# Side-chain changes in a minibinder against profilin

The target is profilin from Parabasalia.

Target sequence: MSWTQFIDLLGTNITSAGIFRFDGESLAATKDFSITPEETVKLLDMYNKGSAFLSETFTFKGVEYSILRADSENIQMRYHSAGLMVSKCKSCFIFAYHTDRVQAQNCYEAVVHVANILRSYGY

Starting binder sequence: SEEARRSRRMGEFLLKVLEIPSIRRSFTRREYRELKAALRSPDPTADAARYLERLIASRRPSVARDNLEKLLEILESGNFPPD

Co-folded model of the target and the binder:
């Protein structure tokens, strides 16, 4: 199964998504979806700081998102009715964006389940 | 044989994919049980593909039918997660 097929499993539960290495290299992504090295460094730093990071924000493509919840694997963020969902695996992370047309819970569940599949194969 | 090992690994993989909630909801309880039985058979790839083809053929166009086609494409590709 290709990296792109893992993105396809997210289906209509995302608007845009990608799977990235920890240096920000794209393994697969929907059209025009990427993360900069600066954004990648900030994102991974959030995981290193644990729950102390919950009062901070994350800026992605110039939009400032509030952190709704975070644990060692999963970070869920919001800007109005749009959101970001990140699930960190051992060697990569899934990063997804959804508009107000997608329910945040559906995006969260889809990303978590696909990430768990990746983790079960050692990623 | 190597083909048989590949088929069993594909069956194990698809069993995990079926637990994605949007995928799971594409099946009735009976269809879910029957597909899982095919994925646990001695030749999961062949048996599951045959079953999915019958389900797809009997369904009207829908999101659920698209999900069945996605699963069939995975089985037909024979690809596993990248190294």

All structures and binding effects described here come from computation rather than measurement.

## Phenylalanine 13 to tryptophan

The first candidate enlarges the binder's Phe13, in helix 1, which lies against target Met1, Phe6, Ile117 and Tyr121. The predicted effect on binding is strongly negative. The binder can no longer be placed reliably, perhaps because the indole is too bulky for this hydrophobic patch. The starting sequence remains the working design.

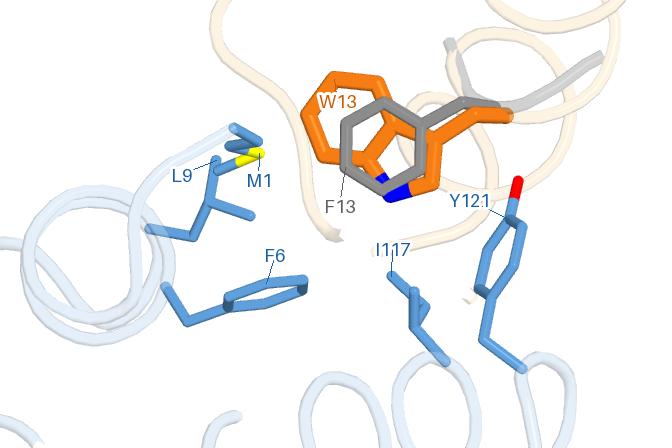
Phenylalanine 13 to tryptophan, overlaid on the earlier pose, with the old side chain gray, the new one orange, and target Met1, Phe6, Ile117 and Tyr121 blue. These views use one predicted model apiece and draw its polar contacts as dashes; the text follows the consensus of the predictions, so the two can differ.

## Lysine 16 to histidine

One turn along, the binder's Lys16 rests on target Ile117. With histidine there, predicted binding appears greatly diminished, so lysine stays. No dependable pose emerges; possibly a short, rigid ring cannot replace lysine's long aliphatic stem.

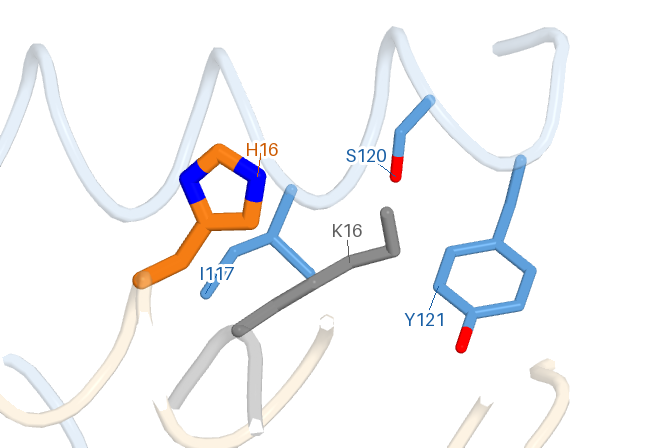
Lysine 16 to histidine, beside target Ile117, Ser120 and Tyr121.

## Proline 21 to glutamine

The binder's Pro21, in helix 2, sits against target His113. Given glutamine instead, the binder's hold is expected to loosen, and proline is kept. Glutamine finds no stable partner, while binder Ile20 shifts from target Ile117 to His113. The lost packing probably accounts for the cost.

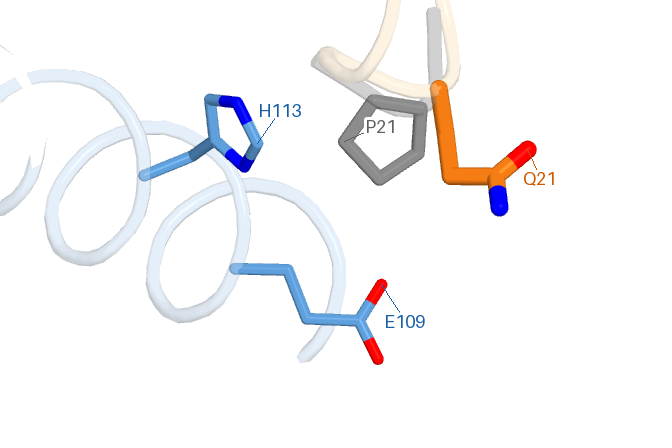
Proline 21 to glutamine, near target Glu109 and His113.

## Valine 17 to isoleucine, proline 21 to glutamate, isoleucine 74 to alanine

The binder's Val17 (helix 1), Pro21 and Ile74 (helix 5) touch target Leu9, His113 and Met1, respectively. The predicted outcome is a large loss of affinity, and all three changes are dropped. Without a trustworthy pose, or a separate test of each, none can be singled out.

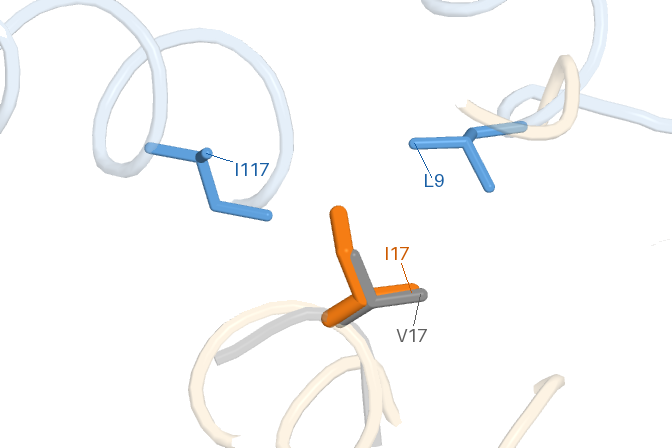
Valine 17 to isoleucine, overlaid on the earlier pose beside target Leu9 and Ile117.

## Isoleucine 20 to leucine

In the loop after helix 1, the binder's Ile20 contacts target Leu9 and Ile117. With leucine, the modelled interaction keeps about the strength of the working design, which stays unchanged. Leu20 trades target Ile117 for Ala110 and His113. That histidine gains a hydrogen bond with the backbone of binder Lys16 but loses binder Pro21, so the exchanges may cancel.

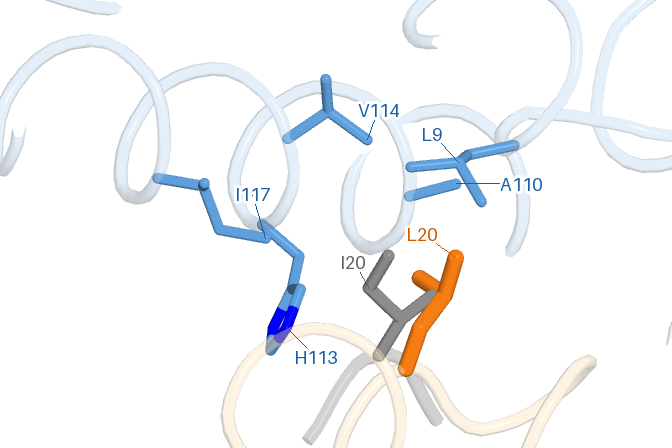
Isoleucine 20 to leucine, among target Leu9, Ala110, His113 and Ile117.

## Phenylalanine 80 to tryptophan

Phe80, in the binder's C-terminal loop, forms a main-chain hydrogen bond with target Met1. When tryptophan is introduced, the predicted complex is tighter. Trp80 gives up that bond and settles against target Phe6 and Tyr123, where its larger ring plausibly buries more aromatic surface. This becomes the working design.

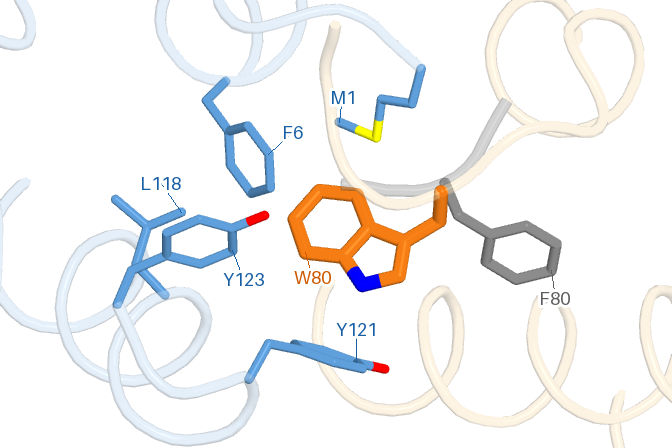
Phenylalanine 80 to tryptophan, with target Met1, Phe6, Tyr121 and Tyr123.

## Lysine 16 to arginine, asparagine 79 to glycine, tryptophan 80 to phenylalanine

The binder's Lys16 now lies on target Ile117 and Tyr121, its loop residue Asn79 has no stable partner, and its Trp80 meets target Phe6 and Tyr123. The computed effect of changing all three is negative, so none is kept.

Arg16 adds a hydrogen bond to target Tyr121, and binder Gly79 and Ser77 bond to the backbone of target Met1. Phe80, however, reaches only target Tyr121. Losing tryptophan's packing may outweigh the new bonds, which would agree with the previous candidate.

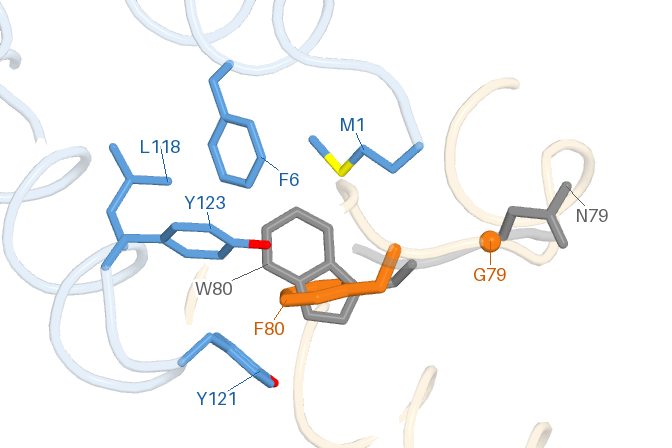
Tryptophan 80 to phenylalanine and asparagine 79 to glycine, with target Met1, Phe6, Tyr121 and Tyr123.

## Phenylalanine 13 to methionine, isoleucine 20 to leucine, asparagine 79 to histidine

The binder's Phe13 touches target Phe6, Ile117 and Tyr121, its Ile20 touches target Leu9 and Ile117, and its Asn79 remains unengaged. In the presence of these changes, predicted binding appears enhanced, and all three are carried forward.

Met13 fits against target Met1, Phe6 and Tyr121, its backbone bonding to that tyrosine. Leu20 moves onto target Ala110 and His113, and His79 pairs main chains with target Met1. The backbone of binder Lys16 again bonds to target His113, which binder Pro21 leaves. Leucine alone was neutral earlier, so the gain probably involves the other changes or their combination.

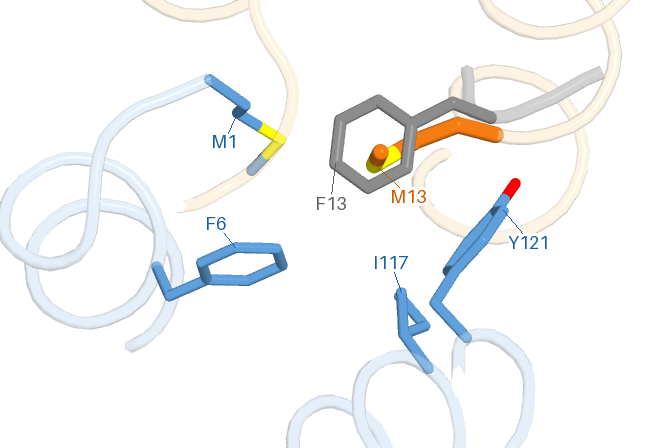
Phenylalanine 13 to methionine, with target Met1, Phe6, Ile117 and Tyr121.

## Leucine 20 to valine

This candidate shortens the binder's Leu20, which covers target Ala110 and His113. With valine present, the binder's hold is expected to loosen sharply, so leucine stays. Val20 only grazes target Leu9, His113 and Ile117, and binder Lys16 loses its backbone bond. As isoleucine and leucine both serve here, valine is probably too short.

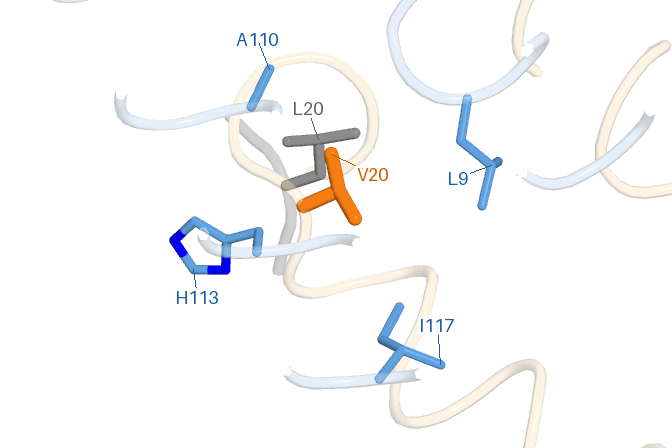
Leucine 20 to valine, near target Leu9, Ala110, His113 and Ile117.

## Glutamate 69 to lysine

The binder's Glu69, in helix 5, has no lasting contact with the target. For this charge reversal, the prediction is essentially unchanged affinity. Lysine finds no partner either, suggesting that the position lies outside the interface. Glutamate is retained.

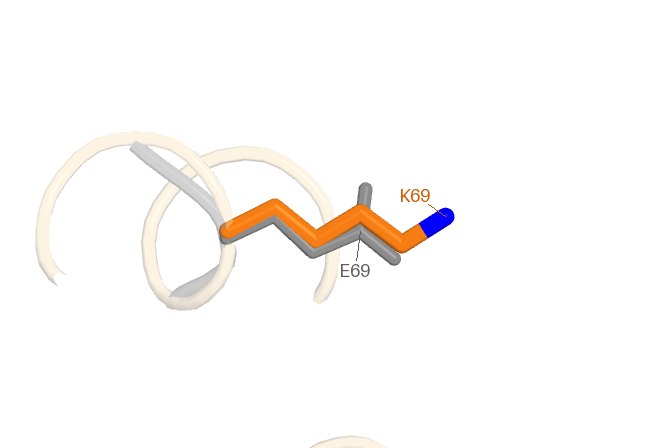
Glutamate 69 to lysine, with no target residue close enough to draw.

## Lysine 70 to asparagine

Next door, the binder's Lys70 lies along target Asp8 and hydrogen-bonds to its backbone. The asparagine variant's modelled interaction loses considerable strength against the working design, and it is set aside. Asn70 scarcely reaches the aspartate, and new contacts from binder Pro82 and Asp83 do not compensate. Lysine's length, and perhaps its positive charge, seem to suit this acidic site.

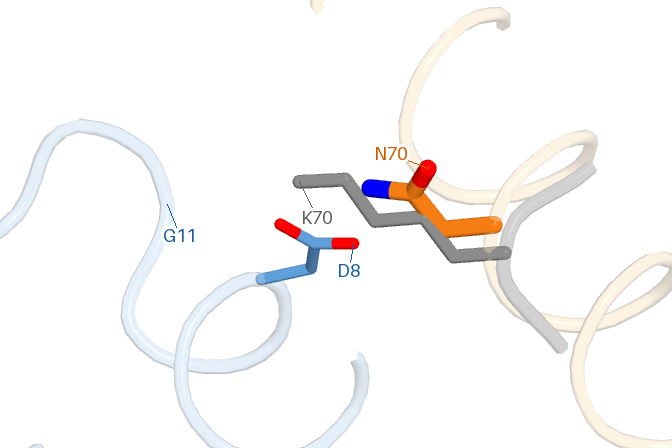
Lysine 70 to asparagine, beside target Asp8 and Gly11.

## Methionine 13 to valine

The binder's Met13 contacts target Met1, Phe6 and Tyr121. When valine is introduced, the predicted complex is about as tight, and methionine stays. Val13 keeps only target Tyr121, while binder Pro82 and Asp83 pick up target Tyr123 and Trp3. The position apparently tolerates a smaller side chain better than tryptophan's bulk.

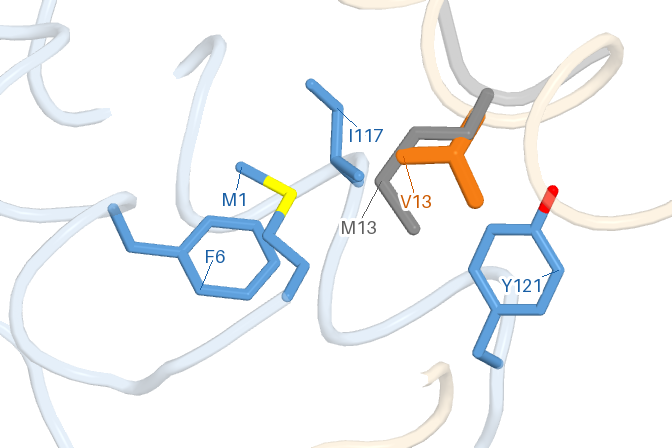
Methionine 13 to valine, with target Met1, Phe6, Ile117 and Tyr121.

## Valine 17 to alanine

This candidate trims the binder's Val17, which rests on target Leu9. The predicted effect on binding is strongly negative, so valine is kept. Ala17 still touches the same leucine, so the contacts alone do not explain the loss; a lone methyl may simply bury too little surface.

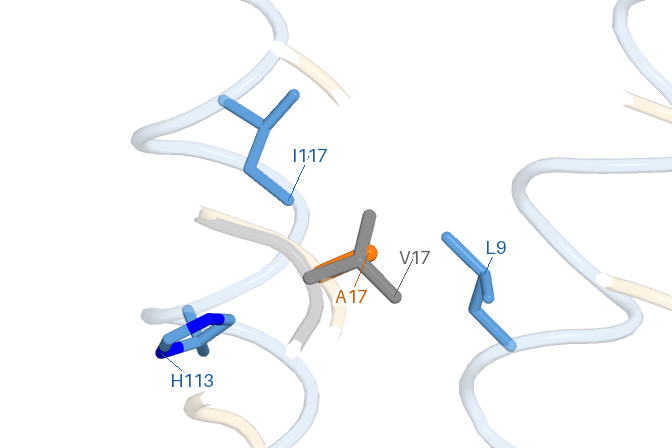
Valine 17 to alanine, near target Leu9, His113 and Ile117.

## Proline 81 to methionine

Pro81, in the binder's C-terminal loop, meets target Trp3, Phe6 and Tyr123, its backbone bonding to the last. With methionine there, predicted binding appears enhanced, giving a new working design.

Met81 spans target Met1, Phe6, Tyr121 and Tyr123. Binder Trp80 gains a main-chain bond with target Met1, and binder Pro82 gains packing against target Tyr123, although binder Ile74 and Ser77 give up some contact. The flexible thioether chain likely fits among the aromatic rings better than proline can.

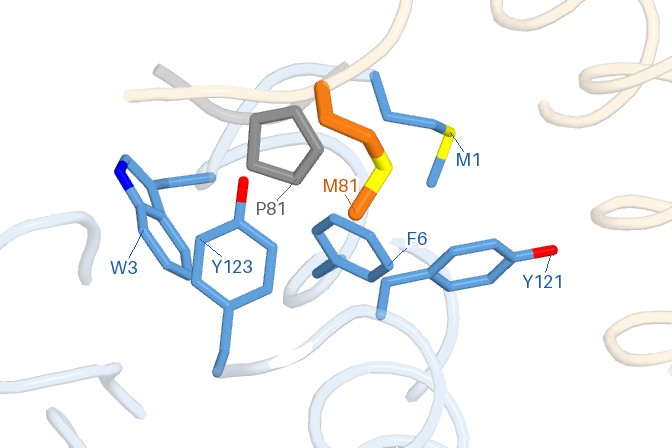
Proline 81 to methionine, among target Met1, Trp3, Phe6, Tyr121 and Tyr123.

## Methionine 13 to valine, proline 82 to isoleucine, aspartate 83 to asparagine

The binder's Met13 touches target Phe6 and Tyr121. Its Pro82 nestles against target Ser2, Trp3, Phe6 and Tyr123, while its terminal Asp83 brushes target Trp3 and Arg21. The predicted outcome is a large loss of affinity, and the candidate is discarded.

Ile82 retains only target Tyr123, without proline's backbone bond to it. Val13 keeps just target Tyr121, which binder Met81 loses, and Asn83 remains marginal. Valine alone was tolerated earlier, so suspicion falls on the tail, though neither change there is isolated.

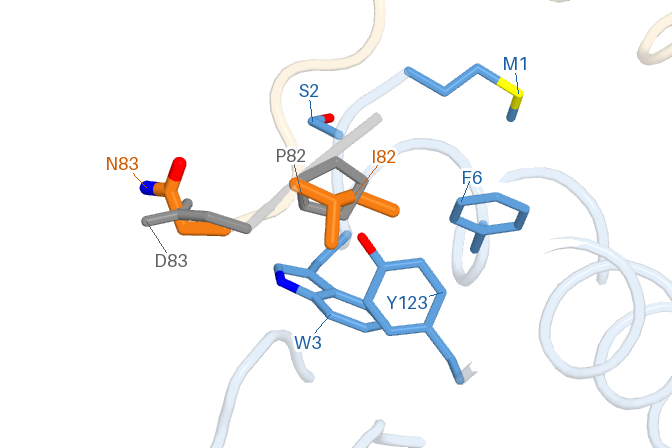
Proline 82 to isoleucine and aspartate 83 to asparagine, with target Ser2, Trp3, Phe6 and Tyr123.

## Lysine 70 to tyrosine

The binder's Lys70 still lies against target Asp8, bonded to its backbone. For tyrosine, the prediction is a steep fall in affinity, so lysine remains. No convincing pose is found. Like asparagine, tyrosine lacks the flexible reach and charged tip that this site seems to favor.

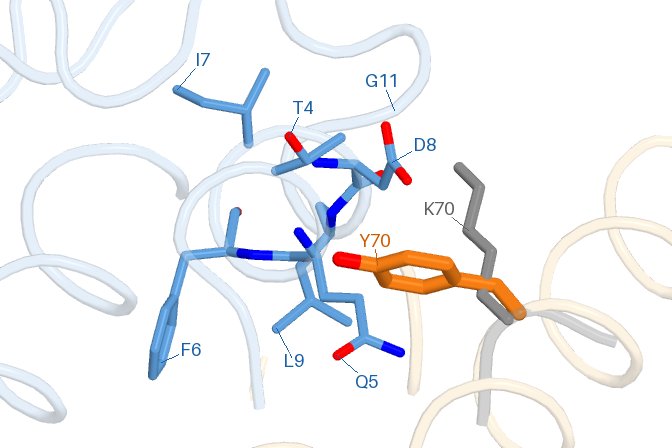
Lysine 70 to tyrosine, overlaid on the earlier pose near target Gln5, Asp8 and Leu9.

## Proline 21 to alanine

The binder's Pro21 now only skims target Glu109. The alanine variant's modelled interaction roughly matches the working design, and it is not adopted. Ala21 makes no lasting contact. Proline may matter less now that binder Leu20 covers target His113, or alanine may simply be less disruptive than glutamine.

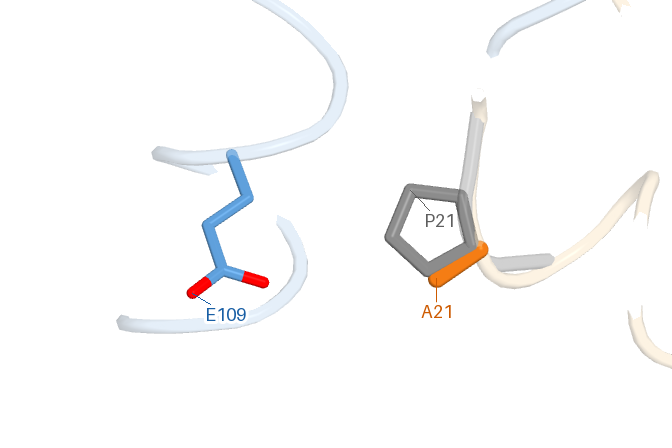
Proline 21 to alanine, beside target Glu109.

## The resulting design and what this profilin favors

The best design carries Met13, Leu20, His79, Trp80 and Met81, and is predicted to bind far better than the starting one.

Final binder sequence: SEEARRSRRMGEMLLKVLELPSIRRSFTRREYRELKAALRSPDPTADAARYLERLIASRRPSVARDNLEKLLEILESGHWMPD

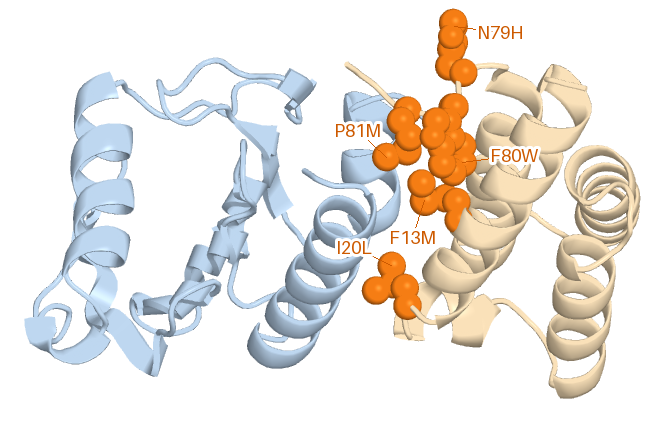
The whole final complex, with the target pale blue, the binder pale orange and the changed side chains as orange spheres.

The predictions favor generous hydrophobic packing against the target's Met1, Phe6, Tyr121 and Tyr123. The binder supplies it with tryptophan at 80, methionine at 81 and proline at 82, while the main chain of 79 and 80 pairs with target Met1. Binder position 13 shares this patch and accepts phenylalanine, methionine or valine.

Elsewhere, the models prefer valine over alanine at binder position 17, against target Leu9, and a leucine-sized aliphatic at 20, against target Ala110 and His113. They favor the binder's lysines at 16, across target Ile117 and Tyr121, and at 70, reaching target Asp8. Binder Ser22 bonds to target Asn13 and binder Ile74 touches target Met1 and Gln5, but neither is varied alone.

On the binder, the predictions argue against tryptophan at 13, histidine at 16, glutamine at 21, smaller side chains at 17 or 20, and asparagine or tyrosine at 70. They also suggest that added hydrogen bonds need not make up for lost packing.